Designing a minibinder against the molybdopterin synthase sulfur carrier subunit

The surface at issue on our target, the molybdopterin synthase sulfur carrier subunit, runs across a face of its beta sheet, takes in the neighbouring loops and the edge of a helix, and continues along the C-terminal tail. The binder is a helical protein of 66 residues.

Target sequence: MPDQPAGIEVTVRYFAAARAAAGIECETVGLRPDATVAELVDTLAGRSTRLATVLGRCSYLRDGIAVRNDATALSTGDTVDVLPPFAGG

Starting binder: PESKEALIQRLRRALRENGLGEIFGGDLPRMSMSSLRRVARIFETAESRAELIDRLYDVFMEVFAQ

The predicted pose of the binder on its target:
Amino acid sequence: MPDQPAGIEVTVRYFAAARAAAGIECETVGLRPDATVAELVDTLAGRSTRLATVLGRCSYLRDGIAVRNDATALSTGDTVDVLPPFAGG
Amino acid sequence: PESKEALIQRLRRALRENGLGEIFGGDLPRMSMSSLRRVARIFETAESRAELIDRLYDVFMEVFAQ
């Protein structure tokens, strides 16, 4: 077998309702090279309808910095925090 | 002693300098003085960005959401 280019691996940390919907606190996710935050979220949303619904309401941090453009590319070793809303009364 | 308003301004600045102002900064006025002091203590004692985010999120969830 010829060697294939490895994809990227990112760590996802789930908080609160996202943790409950995902059933885990964190995981490593393999993605194609140059995958974006949007593609990561789509991958996670495909796991269940419950998780998909929660993800639509979440904010995302990439290495602790708020993701304002979900077309932002990811790299191996990135940590993505999945933060459901807490504000709103 | 530091007023609630002064503490809020100081914490908003700290959040902004850490890139967290949009996620955490808008709800500080609704927090009690004791909760605001907890947030200040987190900035003083967290040893990593990951710890800072974890502890801030926990305080905000305790105060605002279920």
């Amino acid at each position: 077998m010829p060697d294939q280019p490895a994809g990227i691996e990112v760590t996802v940390r789930y908080f609160a309702a996202a943790r409950a919907a995902a059933g885990i606190e964190c995981e490593t996710v393999g993605l194609r090279p140059d995958a974006t935050v949007a593609e990561l979220v789509d991958t996670l949303a495909g796991r269940s309808t419950r998780l998909a619904t929660v993800l639509g309401r979440c904010s995302y941090l990439r290495d602790g910095i708020a993701v304002r453009n979900d077309a932002t590319a990811l790299s191996t070793g990135d940590t993505v925090d999945v933060l459901p809303p807490f504000a709103g009364g | 002693p530091e007023s609630k308003e002064a503490l809020i301004q100081r914490l908003r600045r700290a959040l902004r300098e850490n890139g967290l102002g949009e996620i955490f900064g808008g709800d500080l006025p609704r927090m009690s003085m004791s909760s605001l002091r907890r947030v200040a203590r987190i900035f003083e004692t967290a040893e990593s960005r990951a710890e800072l985010i974890d502890r801030l999120y926990d305080v905000f969830m305790e105060v605002f959401a279920q």

Every structure and outcome described here comes from computational prediction, and none has been measured. Each mutant is made from the best design so far and compared with it. At first that is the starting binder, which cannot be placed on the target with confidence.

1. If the binder undergoes Phe24Tyr + Phe60Ile, its complex with the target is predicted to form less readily. The replacements add a hydroxyl in helix 2 and remove an aromatic ring from helix 4. Neither parent nor mutant docks convincingly, so there are no contacts to explain the decline.

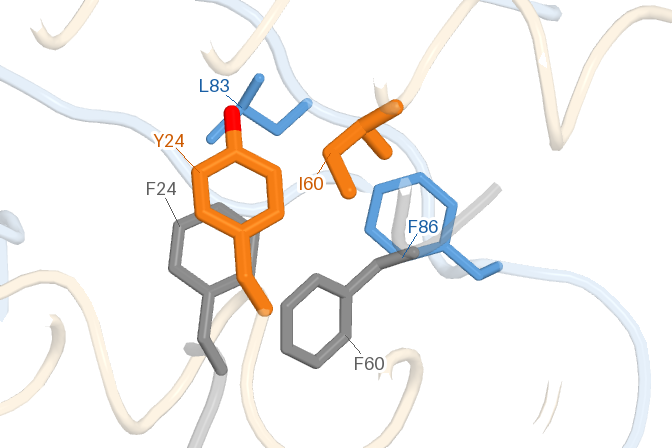
Phe24Tyr + Phe60Ile near target Leu83 and Phe86, with old side chains in gray, new ones in orange and target residues in blue. These views use one predicted model apiece and draw its polar contacts as dashes; some don't hold up in repeat predictions, and the text doesn't count them.

2. Here Ile23His + Tyr57Asn is examined, and predicted binding is diminished. Position 23 in helix 2 becomes more polar, while position 57 in helix 4 trades a large ring for a short amide. The placement remains uncertain, and we cannot divide the blame.

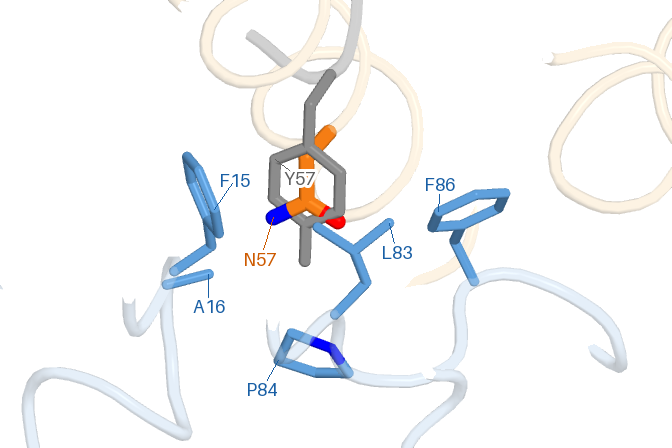
Tyr57Asn with target Phe15, Ala16, Leu83, Pro84 and Phe86.

3. The Tyr57Phe mutant keeps about the same predicted affinity. Only a hydroxyl is removed, but a tie between two designs that lack a settled binding mode says little about its worth. We stay with the starting binder.

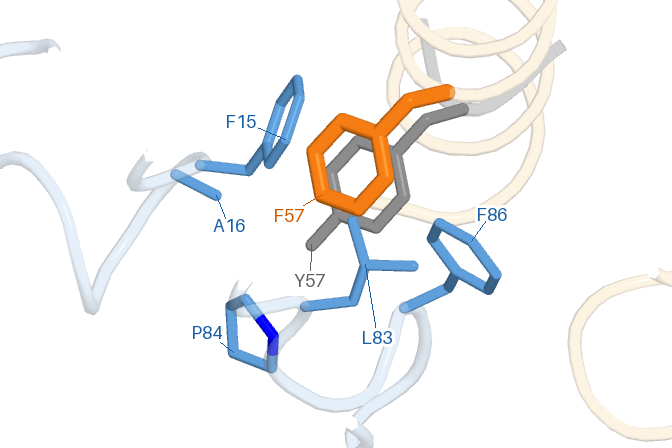
Tyr57Phe with target Phe15, Ala16, Leu83, Pro84 and Phe86.

4. With Phe64Leu, the complex is expected to form far more readily. The binder now takes up a definite position on the target, yet Leu64, near the end of helix 4, makes no lasting contact there. Its contacts do not explain the gain, which may be indirect. This mutant becomes the best design so far.

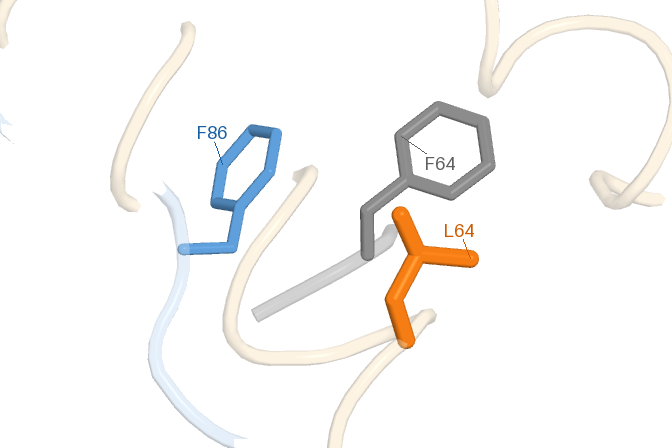
Phe64Leu shown with target Phe86.

5. Tyr57Phe is examined again, now alongside Leu64, and modelled binding is greatly diminished. In the parent, Tyr57 nestles among target Phe15, Ala16, Leu83, Pro84 and Phe86, and hydrogen bonds to the backbone of Pro84. With phenylalanine, the binder can no longer be placed reliably. Since the ring is retained, the hydroxyl probably fixes this residue against the tail, a role that could not show in the poorly placed starting binder.

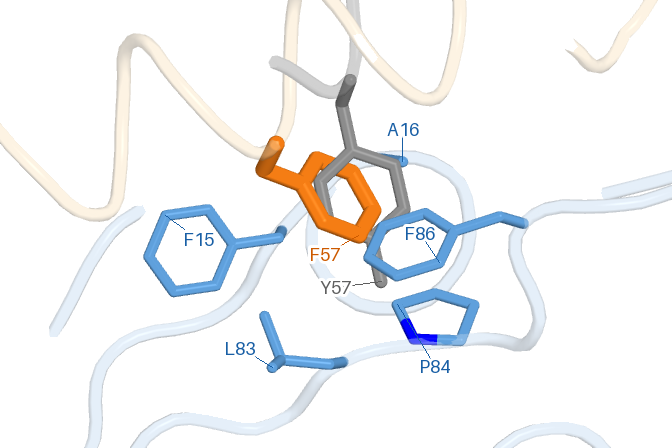
The Tyr57Phe replacement amid target Phe15, Ala16, Leu83, Pro84 and Phe86.

6. The Arg30Lys mutant has essentially unchanged computed affinity. This helix 2 position stays positively charged, and neither side chain engages the target consistently, which fits the neutral result. Arg30 is retained.

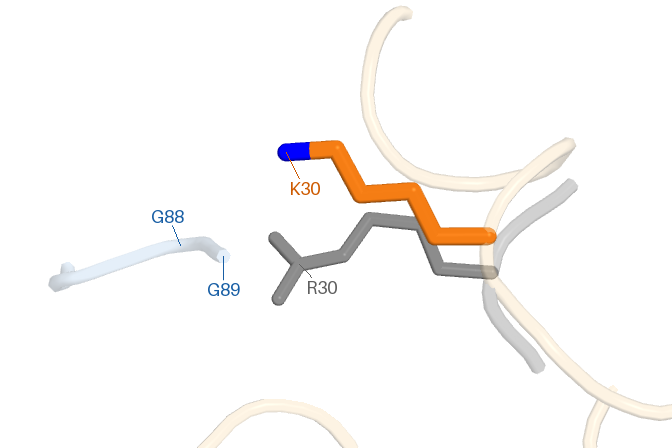
Arg30Lys shown with target Gly88 and Gly89.

7. If the binder undergoes Glu22Asp + Glu47Lys, the complex is predicted to form about as readily. Glu22 in helix 2 makes a salt bridge with target Arg68, and the shorter aspartate preserves it. Loop position 47 has no persistent contact with either charge. Elsewhere, a close approach between binder Arg49 and the similarly charged target Arg13 disappears, without evident benefit. Neither replacement is kept.

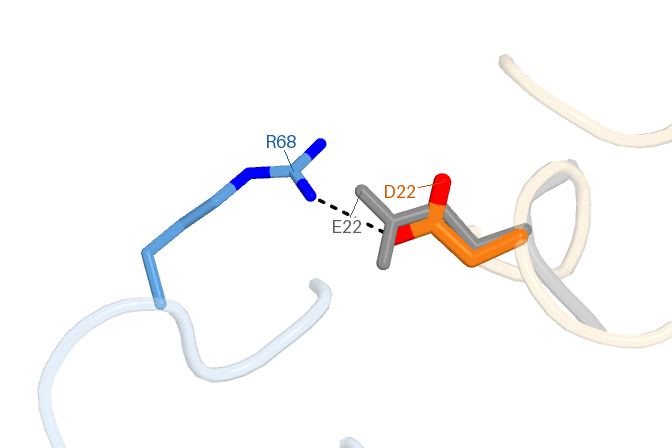
Glu22Asp beside target Arg68.

8. Here we consider Phe60Leu, which weakens predicted binding. Both side chains rest against target Phe86 from helix 4, but the surrounding contacts shift. Binder Tyr57 loses target Leu83 and binder Met61 loses target Phe86, while binder Ala50 picks up target Phe15. The larger ring may help seat the whole helix, and Phe60 stays.

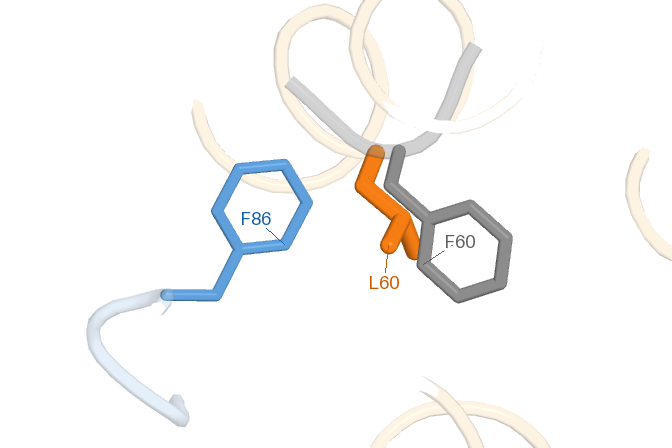
Phe60Leu beside target Phe86.

9. The Arg49Ser + Met61Asn mutant roughly holds its modelled affinity. In helix 4, Arg49 lies against target Asp63 and Gly64 and forms a salt bridge with Asp81, at the price of sitting near target Arg13. Serine exchanges all this for a hydrogen bond to Arg13. Asn61 gives up methionine's packing against target Phe86 for a hydrogen bond to the backbone of target Ala87, and binder Ala50 gains contact with target Phe15. The gains and losses appear to cancel, and the pair is not carried forward.

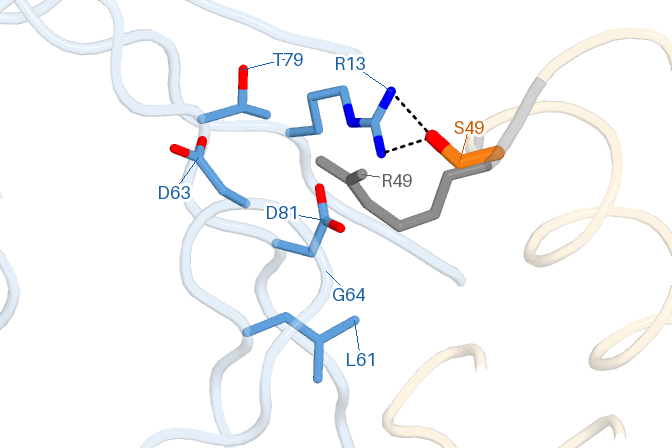
Arg49Ser with target Arg13, Leu61, Asp63, Gly64, Thr79 and Asp81.

10. With Ile23Trp, the complex is expected to form much less readily. Ile23 only brushes the target stretch from Leu83 to Phe86, and the mutant has no dependable docking. Light contact need not mean spare room: the rigid indole is probably too bulky to fit where the sheet gives way to the tail.

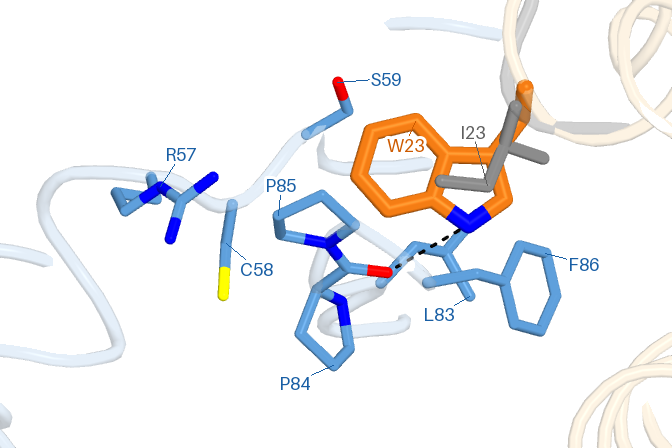
Ile23Trp with target Arg57 to Ser59 and Leu83 to Phe86.

11. Here Leu20Gln is examined, and computed binding falls sharply. Leu20 in helix 2 merely grazes target Leu61 and Leu83, yet with glutamine the binder loses its defined position. Even this loose contact may need to be nonpolar, since an amide would find no partner among leucine side chains. Leu20 could also be supporting the binder's own fold.

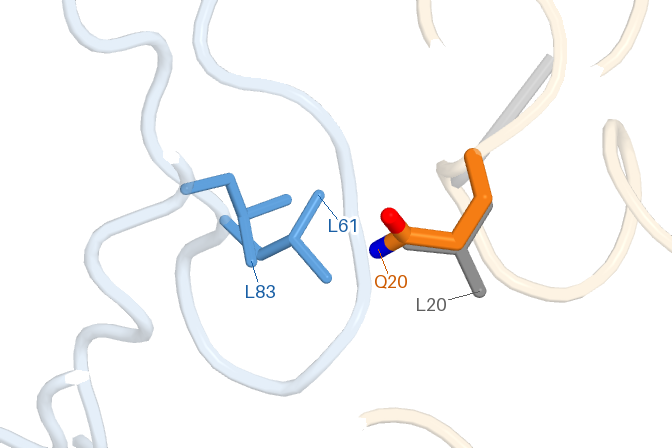
Leu20Gln laid onto the earlier design's pose, with target Leu61 and Leu83.

12. The Ala50Met mutant loses predicted affinity. Ala50 in helix 4 sits against target Arg13, and methionine keeps that contact while also reaching target Phe15. The added contact does not account for the loss, though a long, flexible side chain may be costly to accommodate so near the sheet.

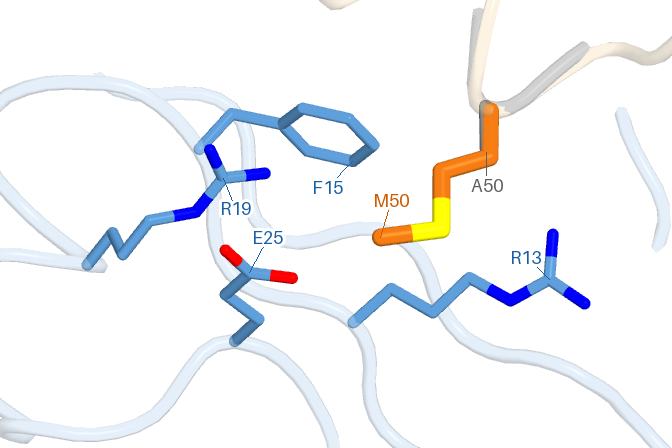
Ala50Met with target Arg13, Phe15, Arg19 and Glu25.

13. If the binder undergoes Ala50Glu + Ile53Ala, the complex is predicted to form far less readily. In the parent, Ala50 meets target Arg13, and Ile53, a turn along helix 4, covers target Phe15, Asp81 and Leu83. No trustworthy arrangement emerges for the mutant. Alanine plausibly leaves that largely hydrophobic patch uncovered, but glutamate adds bulk and charge at the same time, so neither effect is isolated.

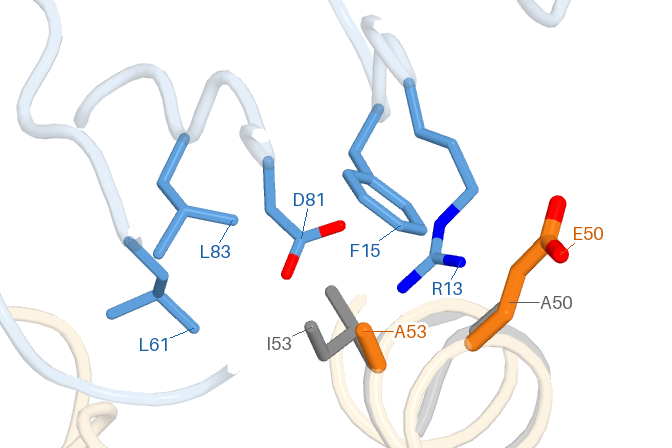
Ala50Glu + Ile53Ala laid onto the earlier design's pose, with target Arg13, Phe15, Leu61, Asp81 and Leu83.

14. Here we consider Ile23His + Asp27Ala, which enhances predicted binding. Where isoleucine made only glancing contact, His23 hydrogen bonds to target Ser59 and the backbone of Pro84, and lies against Leu83 and Phe86. Its compact, polar ring seems well matched to this mixed surface. A turn further along helix 2, Ala27 touches target Phe86 as aspartate did, but without a charge beside the ring. Binder Leu20 also settles onto target Leu61. We cannot apportion the credit, and both replacements enter the best design so far.

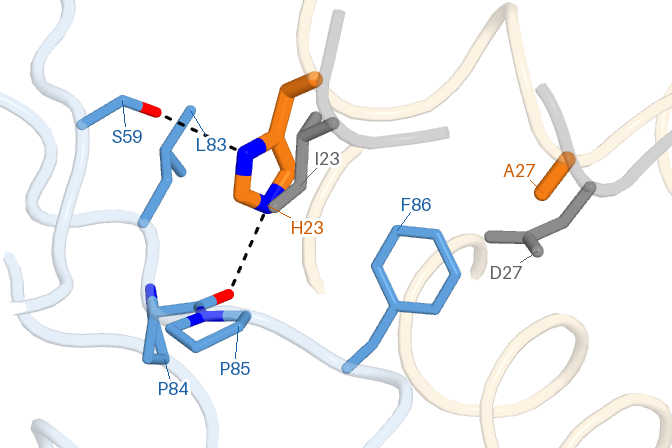
Ile23His + Asp27Ala with target Ser59 and Leu83 to Phe86.

15. The Gly19Ala mutant loses computed affinity. This loop glycine skims target Leu61, Gly64 and Ala66. Alanine meets target Ile65 instead, and binder Leu20 loses its packing against target Leu61. The added methyl group may push the loop aside, or disfavor a backbone conformation that glycine adopts easily.

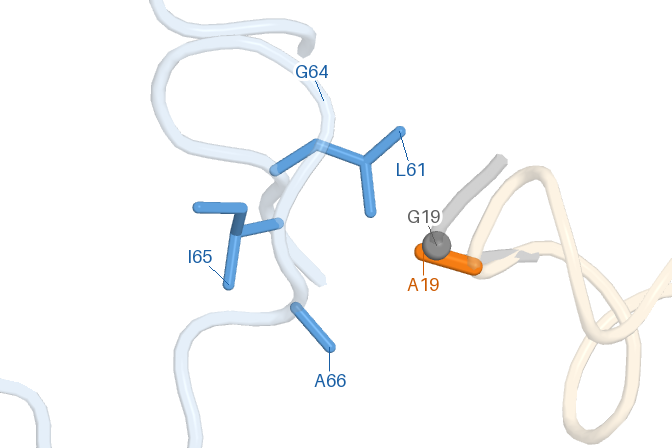
Gly19Ala with target Leu61, Gly64, Ile65 and Ala66.

16. With Leu64Phe, which restores the starting residue, the complex is expected to form more readily. By now Leu64 does contact target Phe86, and phenylalanine does likewise, perhaps with better ring-to-ring packing. Leucine was strongly favored in mutant 4, so the preference appears to depend on the rest of the binder, which now carries His23 and Ala27 against that same target ring. Phe64 is carried forward in the best design so far.

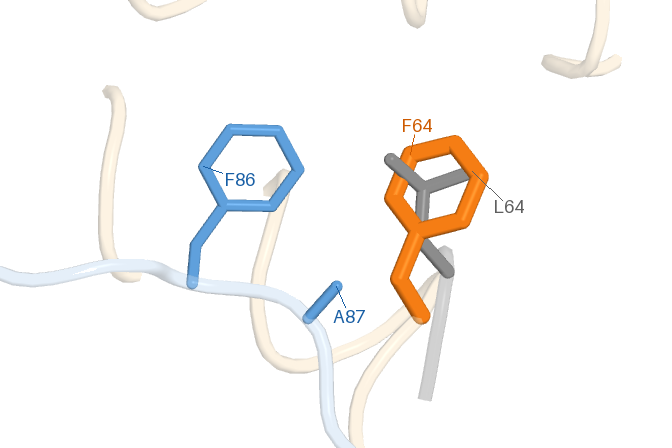
Leu64Phe with target Phe86 and Ala87.

17. Here Phe24Ile is examined, and modelled binding is diminished. Either residue touches target Phe86, but the interface rearranges. Binder His23 loses its hydrogen bond to target Pro84, while binder Leu20 and Ala27 come away from target Leu61 and Phe86, respectively. New contacts form from binder His23 to target Ser59, from Arg30 to the backbone of target Gly88, and from Phe64 to target Ala87. They apparently do not compensate, suggesting that the Phe24 ring helps hold helix 2 in register.

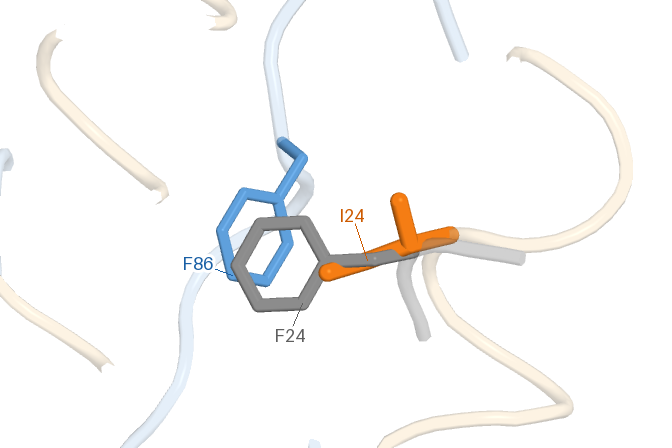
Phe24Ile beside target Phe86.

18. The Ile53Phe mutant suffers a large loss of predicted affinity. Isoleucine fits against target Phe15, Asp81 and Leu83, whereas phenylalanine leaves the binding mode unresolved. Both are hydrophobic, so size and shape are the likely issue, with the ring propping helix 4 away from the sheet.

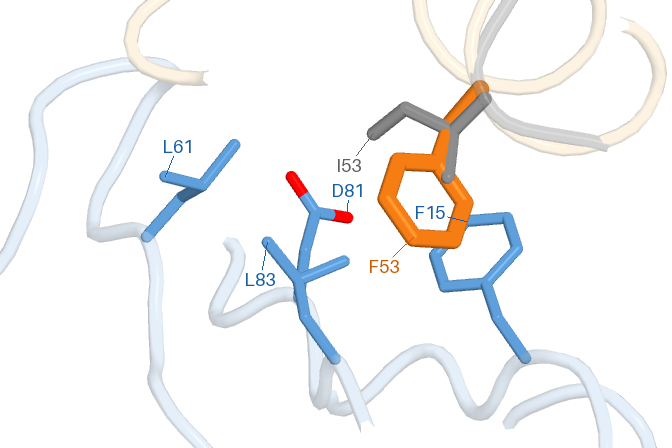
Ile53Phe laid onto the earlier design's pose, with target Phe15, Leu61, Asp81 and Leu83.

19. If the binder undergoes His23Leu + Phe60Tyr, the complex is predicted to form much less readily. The mutant finds no convincing place on the target. Leucine cannot make histidine's hydrogen bonds to target Ser59 and Pro84, and tyrosine adds a hydroxyl to a ring that lay against target Phe86. Either change, or both, could be responsible.

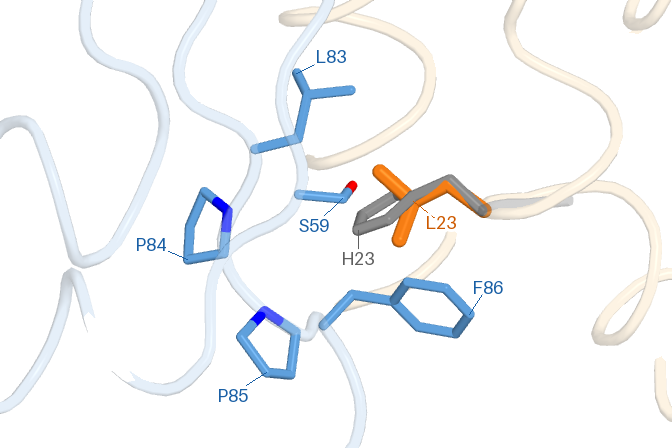
His23Leu laid onto the earlier design's pose, with target Ser59 and Leu83 to Phe86.

The best design overall is mutant 16, which differs from the starting binder only by Ile23His + Asp27Ala. Its interface is modelled with confidence, and its predicted binding is far better than at the start.

Final binder: PESKEALIQRLRRALRENGLGEHFGGALPRMSMSSLRRVARIFETAESRAELIDRLYDVFMEVFAQ

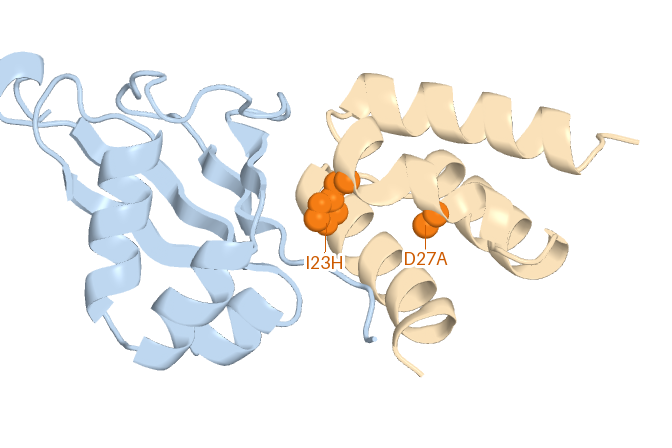
The whole final complex, with the target in pale blue, the binder in pale orange and the side chains that differ from the start as orange spheres.

The predictions favor a binder that covers target Phe15 and Leu83 while enclosing target Phe86 between helices 2 and 4. On helix 4, this calls for isoleucine at 53 and for tyrosine at 57, whose hydroxyl reaches the tail's backbone. On helix 2, the favored combination is a nonpolar Leu20, a hydrogen-bonding His23 and a small Ala27, although the last two were only adopted together. Phenylalanines at binder positions 24, 60 and 64 gather around target Phe86, with the preference at 64 depending on context.

The charged rim appears more forgiving. Either acid at binder position 22 pairs with target Arg68, and positions 49 and 61 tolerate a joint change to neutral polar residues. Binder Asp54 pairs with target Arg19, but its importance is untested. The predictions argue against extra bulk at binder positions 19, 50 and 53, tryptophan at 23, an amide at 20, aliphatic substitutes at 24 and 60, and removal of the Tyr57 hydroxyl.